The target is an ABM domain-containing protein from Actinomycetota.

Target sequence: MSVMVILRFRGGADFGGRLQPAVDVLAAKPGFEGADVVQNLDEPDLWALVMRWKDVGSYRRALGGYESKVVVVPLLSEAVDEASAYDFPERVGENIPRAGG

Starting nanobody, numbered sequentially along the chain: DVQLVESGGGLVQPGGSLRLSCAASGFTSEVLLLGWFRQAPGKEREFIGAIIGGEDIPYYEVSEKGRFTISRDNSKNTLYLQMNSLRPEDTAVYYCAALTIDLRSLLRKYWGQGTLVTVSS

All structures and binding effects described here are computed predictions, and none has been measured.

## Design 1: L107->F

L107->F is predicted to make the nanobody bind the target worse. L107, in CDR3, rests against L76 on a target helix, whereas the phenylalanine variant cannot be placed with confidence. The ring may be too bulky for a spot that suits leucine, but there is no reliable pose to check that against. The starting design remains the incumbent, the best so far.

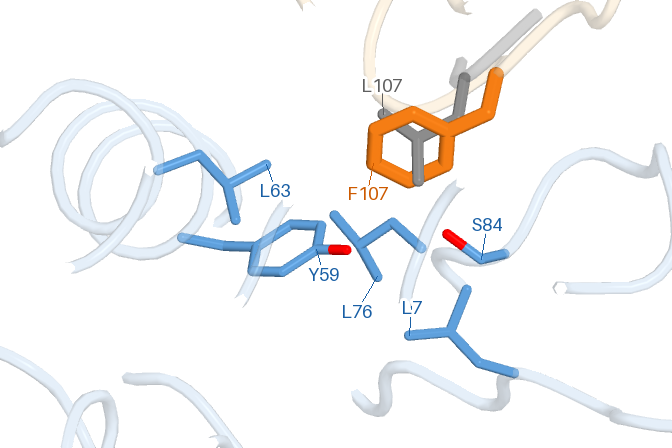
L107->F, with the old side chain in gray, the new one in orange, and target residues L7, Y59, L63, L76 and S84 in blue. Dashes in these pictures mark polar contacts in a single prediction; the text follows the consensus of the predictions, so the two can differ.

## Design 2: E30->D/L103->R

Upon E30->D/L103->R, the complex is expected to form about as readily as before. In CDR1, the shorter aspartate preserves the salt bridge that E30 makes with target R60. In CDR3, L103 only grazes target V56 and R60, and the arginine replacing it brings a positive charge near target R98. Any repulsion there does not show in the net result. Neither mutation is kept.

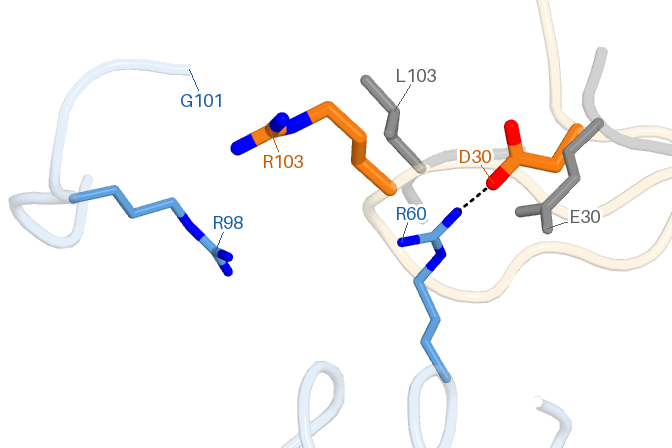
E30->D/L103->R beside target R60, R98 and G101.

## Design 3: S105->G

With S105->G, predicted binding improves. The CDR3 serine lies against target Y59, while glycine only brushes that residue and target V56, R60, S84 and A85. Binder L33 and F47 also lose their contact with target P74, so the contacts do not explain the gain. Perhaps glycine lets the loop settle with less strain. This design becomes the incumbent.

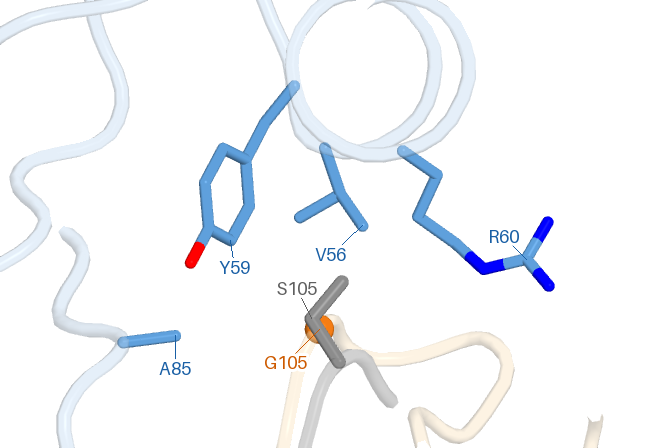
S105->G among target V56, Y59, R60 and A85.

## Design 4: L33->V

L33->V makes the nanobody a far worse binder in the prediction. L33, in CDR1, makes a hydrophobic contact with V73 on a target helix, and with valine there the model gives no dependable pose. Valine is shorter and branches closer to the backbone, so I suspect this position needs leucine's reach as well as its nonpolar character. L33 stays.

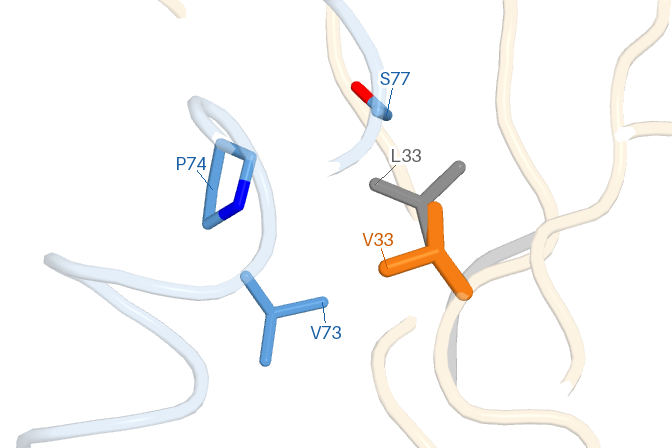
L33->V with target V73, P74 and S77.

## Design 5: D102->N/L103->R

Upon D102->N/L103->R, the modelled complex forms about as readily as the incumbent's. The backbone hydrogen bond between binder position 102 and target R60 survives the change from acid to amide. R103, like the leucine before it, only skims target V56 and R60, and adds a glancing contact with target G101. Little changes at this part of CDR3, and the pair is not carried forward.

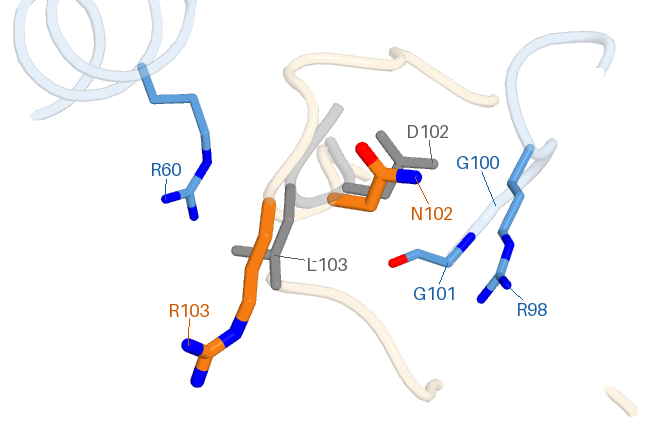
D102->N/L103->R near target R60, R98, G100 and G101.

## Design 6: G54->E/L106->N

With G54->E/L106->N, computed binding strengthens. In CDR2, G54 lightly touches target K69, and the glutamate finds no lasting partner. In CDR3, L106 hardly reaches target A83, but asparagine fits against A83 and A85 and hydrogen-bonds to the backbone of target S84 and A85.

An amide suits a loop with exposed peptide groups, which makes N106 a plausible source of the gain, though the two mutations are not tested apart. Both pass into the new incumbent.

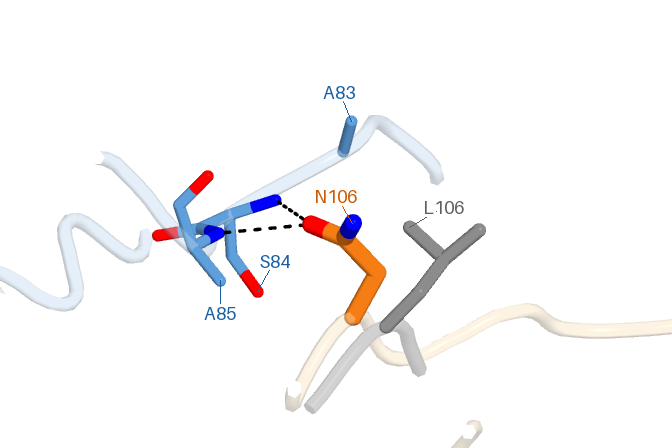
L106->N against target A83, S84 and A85.

## Design 7: D102->N

D102->N on its own is predicted to make the nanobody bind better. The backbone hydrogen bond with target R60 is present before and after, so the contacts offer no explanation. The same mutation brings no net gain in design 5, but there it comes with R103 and without E54 and N106, so its effect may depend on the surrounding sequence. N102 joins the incumbent.

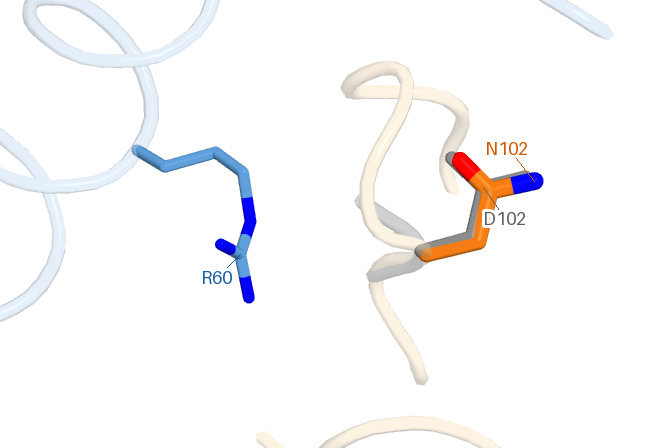
D102->N next to target R60.

## Design 8: I52->V

Upon I52->V, the complex is predicted to form about as readily. I52, in CDR2, lies across target K69, V73 and P74. Valine, one carbon smaller, holds on to K69 and V73 and gives up P74. That last contact seems dispensable as long as a branched hydrophobic side chain covers the others. The incumbent is unchanged.

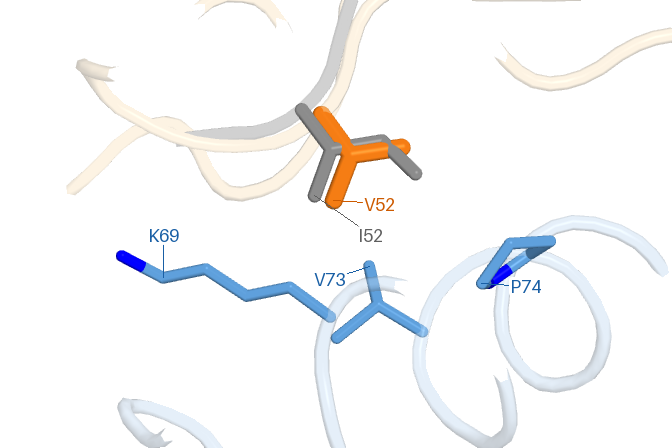
I52->V facing target K69, V73 and P74.

## Design 9: L107->W

With L107->W, modelled binding weakens. Tryptophan trades leucine's contact with target L76 for contacts with L7, A79, V80 and D81, plus a hydrogen bond to target S84. Its CDR3 neighbours lose ground: L99 comes off target S77, and K109 loses its backbone hydrogen bond with target D81. Taken with the phenylalanine result, this suggests that an aromatic ring here disturbs the seating of the loop, even when it touches more of the target. L107 is retained.

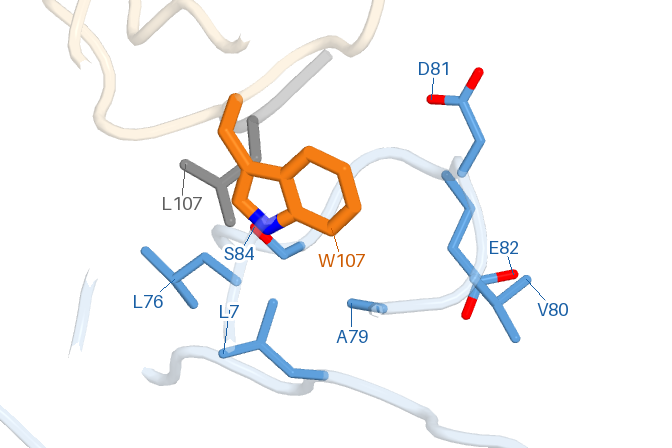
L107->W among target L7, L76, A79, V80, D81 and S84.

## Design 10: E55->D

E55->D is expected to make the nanobody bind worse. E55, in CDR2, both runs alongside target K69 and forms a salt bridge with it. Aspartate preserves the charge pair but loses the packing. Elsewhere, binder L33 leaves target S77, and binder E61 is no longer near the like charge of target E78. Glutamate's extra methylene appears to matter beyond simply delivering a charge, and E55 stays.

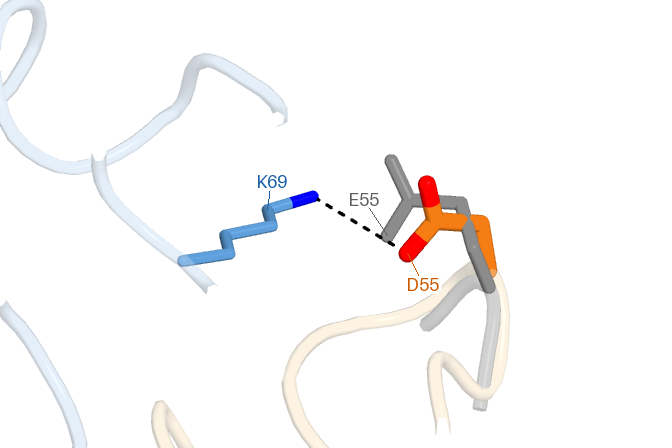
E55->D beside target K69.

## Design 11: G53->Y/L103->T

Upon G53->Y/L103->T, the computed complex forms less readily. G53, in CDR2, just brushes target K69, and tyrosine makes no consistent contact in its place. T103 keeps leucine's faint contacts with target V56 and R60 but not with P97. Meanwhile binder I52 loses target V73 and P74, and binder L33 loses target S77. A bulky residue at 53 may displace CDR2, although the cost cannot be assigned to either mutation alone. Both are dropped.

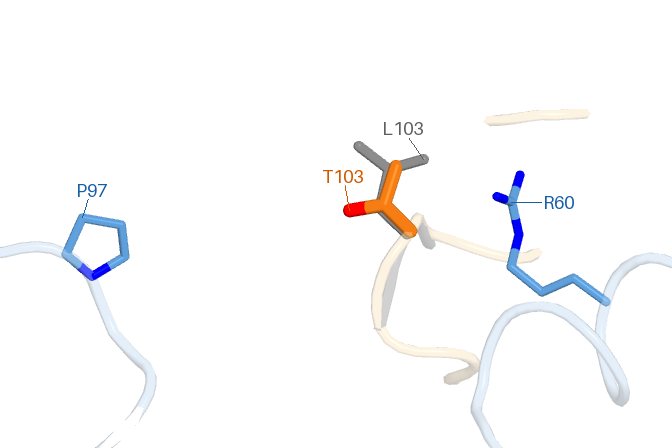
L103->T with target R60 and P97.

## Design 12: Y59->V/G105->Y

With Y59->V/G105->Y, predicted binding weakens sharply. The binder's Y59, in CDR2, leans on target P74, and valine there touches both P74 and V70. In CDR3, tyrosine presses against target V56 and R60 where glycine only grazed them, and the backbone hydrogen bond between binder N102 and R60 disappears. Crowding at 105 could be responsible, as could the loss of the ring at 59. The incumbent stands.

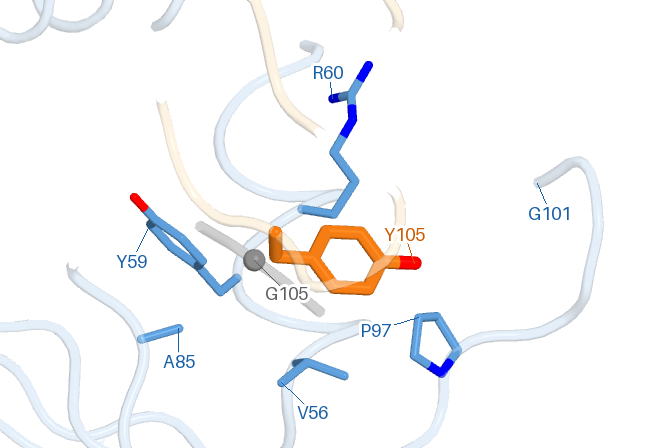
G105->Y amid target V56, Y59, R60, A85 and P97.

## Design 13: G105->D

G105->D leaves the nanobody's predicted binding about the same. Aspartate hydrogen-bonds to the backbone of target G57 and R60 and sits against target G57 and Y59, and binder I101 also gains contact with that tyrosine. In exchange, binder N102 loses its backbone hydrogen bond with R60, and binder N106 comes away from target A83. The gains and losses seem to cancel, and G105 stays.

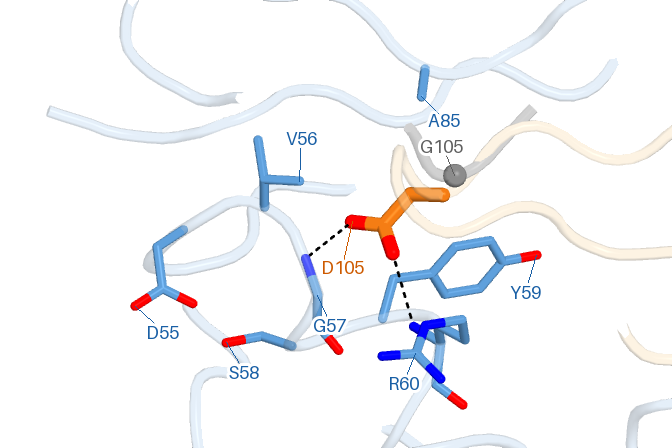
G105->D alongside target V56, G57, Y59, R60 and A85.

## Design 14: L103->W

Upon L103->W, the complex is expected to form about as readily as before. Leucine is only in marginal contact with target V56, R60 and P97, while tryptophan lies along N95, I96 and P97 near the target's C terminus. Covering this stretch apparently adds little, and the mutation is not kept.

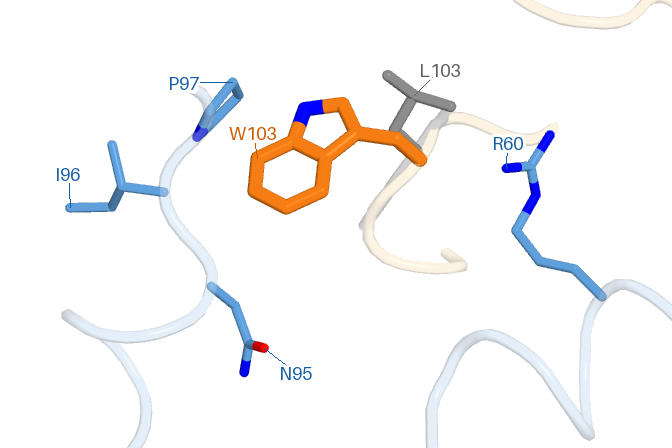
L103->W with target R60, N95, I96 and P97.

## Design 15: I52->V/D56->G

With I52->V/D56->G, modelled binding improves. V52 again keeps target K69 and V73 and lets go of P74, and neither aspartate nor glycine at binder position 56 has a persistent target contact. Since I52->V alone makes no difference to this same incumbent in design 8, the comparison points to D56->G, at least in the presence of valine. The contacts do not say why, though glycine may ease the turn of CDR2. Both mutations enter the incumbent.

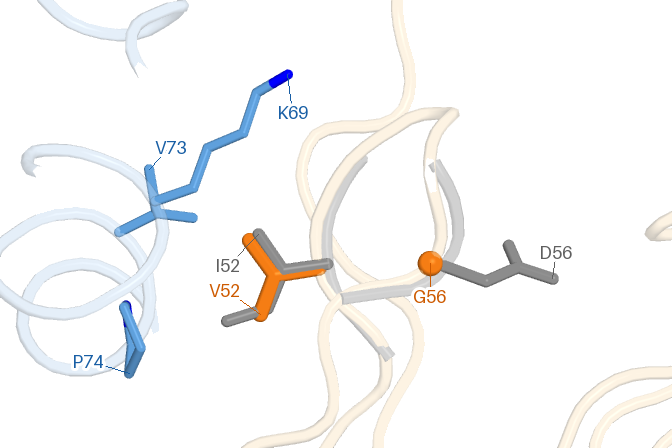
I52->V/D56->G with target K69, V73 and P74.

## Design 16: L103->R

L103->R is predicted to make no real difference to binding. Arginine settles against target P97, replacing leucine's slight contacts with target V56 and R60. As with tryptophan, a new contact near the target's C terminus brings no benefit, which suggests that position 103 is peripheral. The incumbent keeps its leucine.

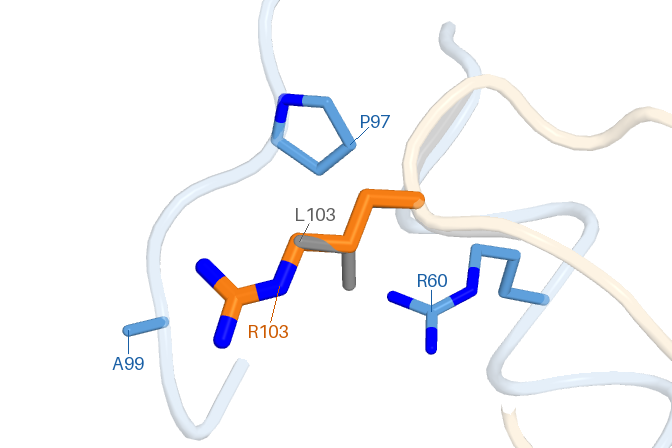
L103->R near target R60, P97 and A99.

## Design 17: G53->D

Upon G53->D, the modelled complex forms far less readily. Although glycine sits at the edge of target K69, aspartate makes no salt bridge with it and merely grazes target Y66. The surrounding interface shifts: binder L33, F47 and V52 lose target S77, E78 and V73, respectively, while binder L32 picks up target L63 and V73 and binder Y59 picks up target V70.

The tyrosine in design 11 comes with similar losses, so I infer that a side chain at 53 upsets the way CDR2 sits on the helix. G53 stays.

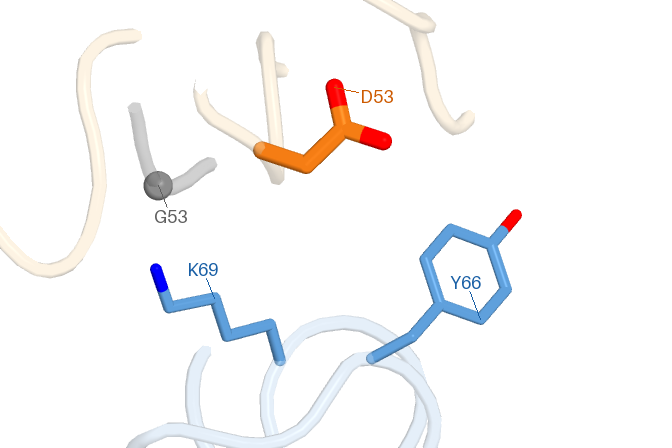
G53->D beside target Y66 and K69.

## Design 18: E55->M/K109->S

With E55->M/K109->S, computed binding weakens. Methionine gives up both the salt bridge and the packing that E55 makes with target K69. In CDR3, serine retains the backbone hydrogen bond with target D81, but loses lysine's hydrogen bonds to the backbone of target S77 and A79 and its packing against S77 and D81.

Binder L33, F47 and V52 shed the same contacts as in design 17, while binder L32, L33 and Y59 gain target L63, P74 and V70, respectively. Each mutation removes a long, charged side chain with specific partners, so either could account for the decline. Neither is kept.

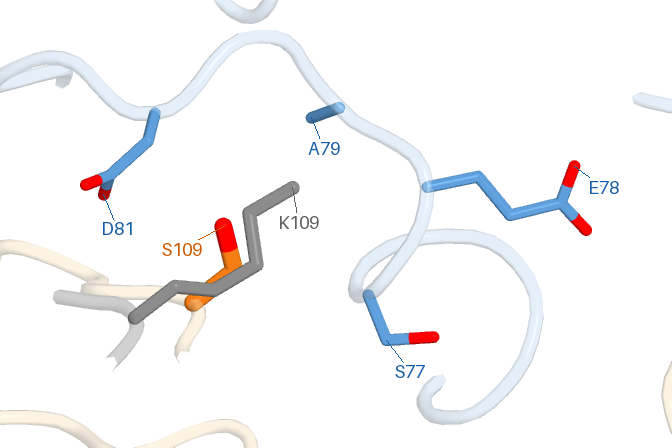
K109->S with target S77, E78, A79 and D81.

## Design 19: I57->V

I57->V is predicted to make the nanobody bind worse. I57, in CDR2, spans target Y66 and K69, and valine reaches only Y66. The missing carbon probably matters because it covers the aliphatic part of the lysine. The same trimming is tolerated at binder position 52, where the K69 contact survives. I57 is retained.

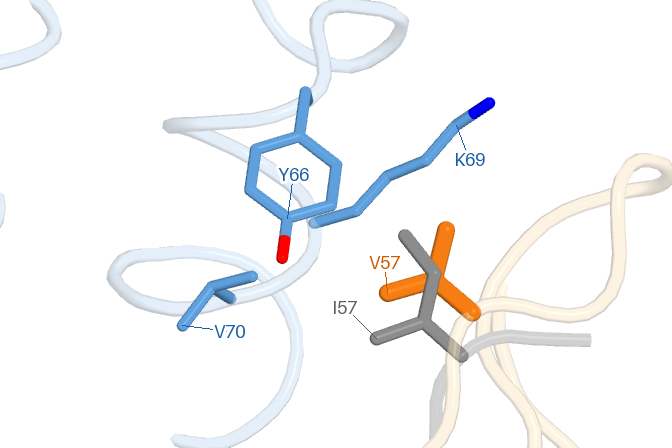
I57->V facing target Y66, K69 and V70.

## The final design and what the target favors

The best variant in the series is design 15, which carries I52->V/G54->E/D56->G/D102->N/S105->G/L106->N and is predicted to bind far better than the starting nanobody.

Final sequence: DVQLVESGGGLVQPGGSLRLSCAASGFTSEVLLLGWFRQAPGKEREFIGAIVGEEGIPYYEVSEKGRFTISRDNSKNTLYLQMNSLRPEDTAVYYCAALTINLRGNLRKYWGQGTLVTVSS

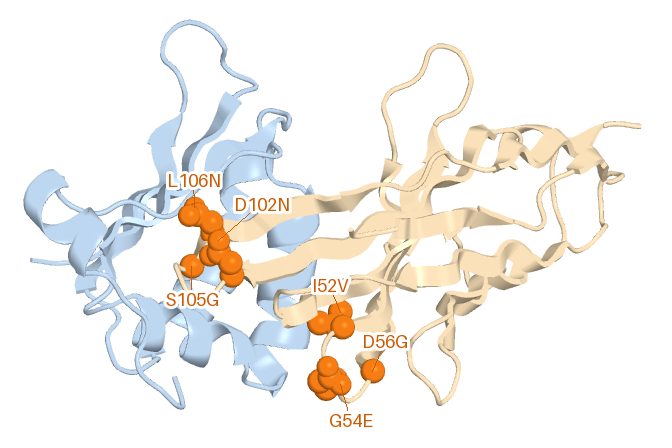
The whole final complex, with the target in pale blue, the binder in pale orange, and the side chains that differ from the start as orange spheres.

Along the target's helical surface from Y66 to E78, the predictions favor hydrophobic side chains of the right length. In the confidently modelled final interface, binder L33 covers target V73 and S77, binder L99 and L107 meet target L76, and binder F47 and Y59 lie against target P74. Leucine is preferred over valine at 33 and over phenylalanine or tryptophan at 107. Around target K69, the favored binder residues are isoleucine at 57, either isoleucine or valine at 52, and glutamate at 55, which supplies packing as well as charge.

Beside that surface, the predictions favor polar groups that reach the target's backbone: N106 for target S84 and A85, and K109 for target S77 and A79, although each is tested only alongside another mutation. Target R60 takes a salt bridge from an acid at binder position 30 and a backbone hydrogen bond with position 102, where asparagine is preferred once E54 and N106 are present. Framework E61 pairs with target R18, though it also lies near the like charge of target E78.

Glycine is favored at binder positions 53, 56 and 105, probably for the loop shapes it allows, with aspartate doing about as well at 105. Position 103 accepts leucine, arginine or tryptophan with little predicted effect. The changes to avoid, on these predictions, are shortening L33, E55 or I57, adding a side chain at 53, and placing an aromatic ring at 107 or, less certainly, at 105.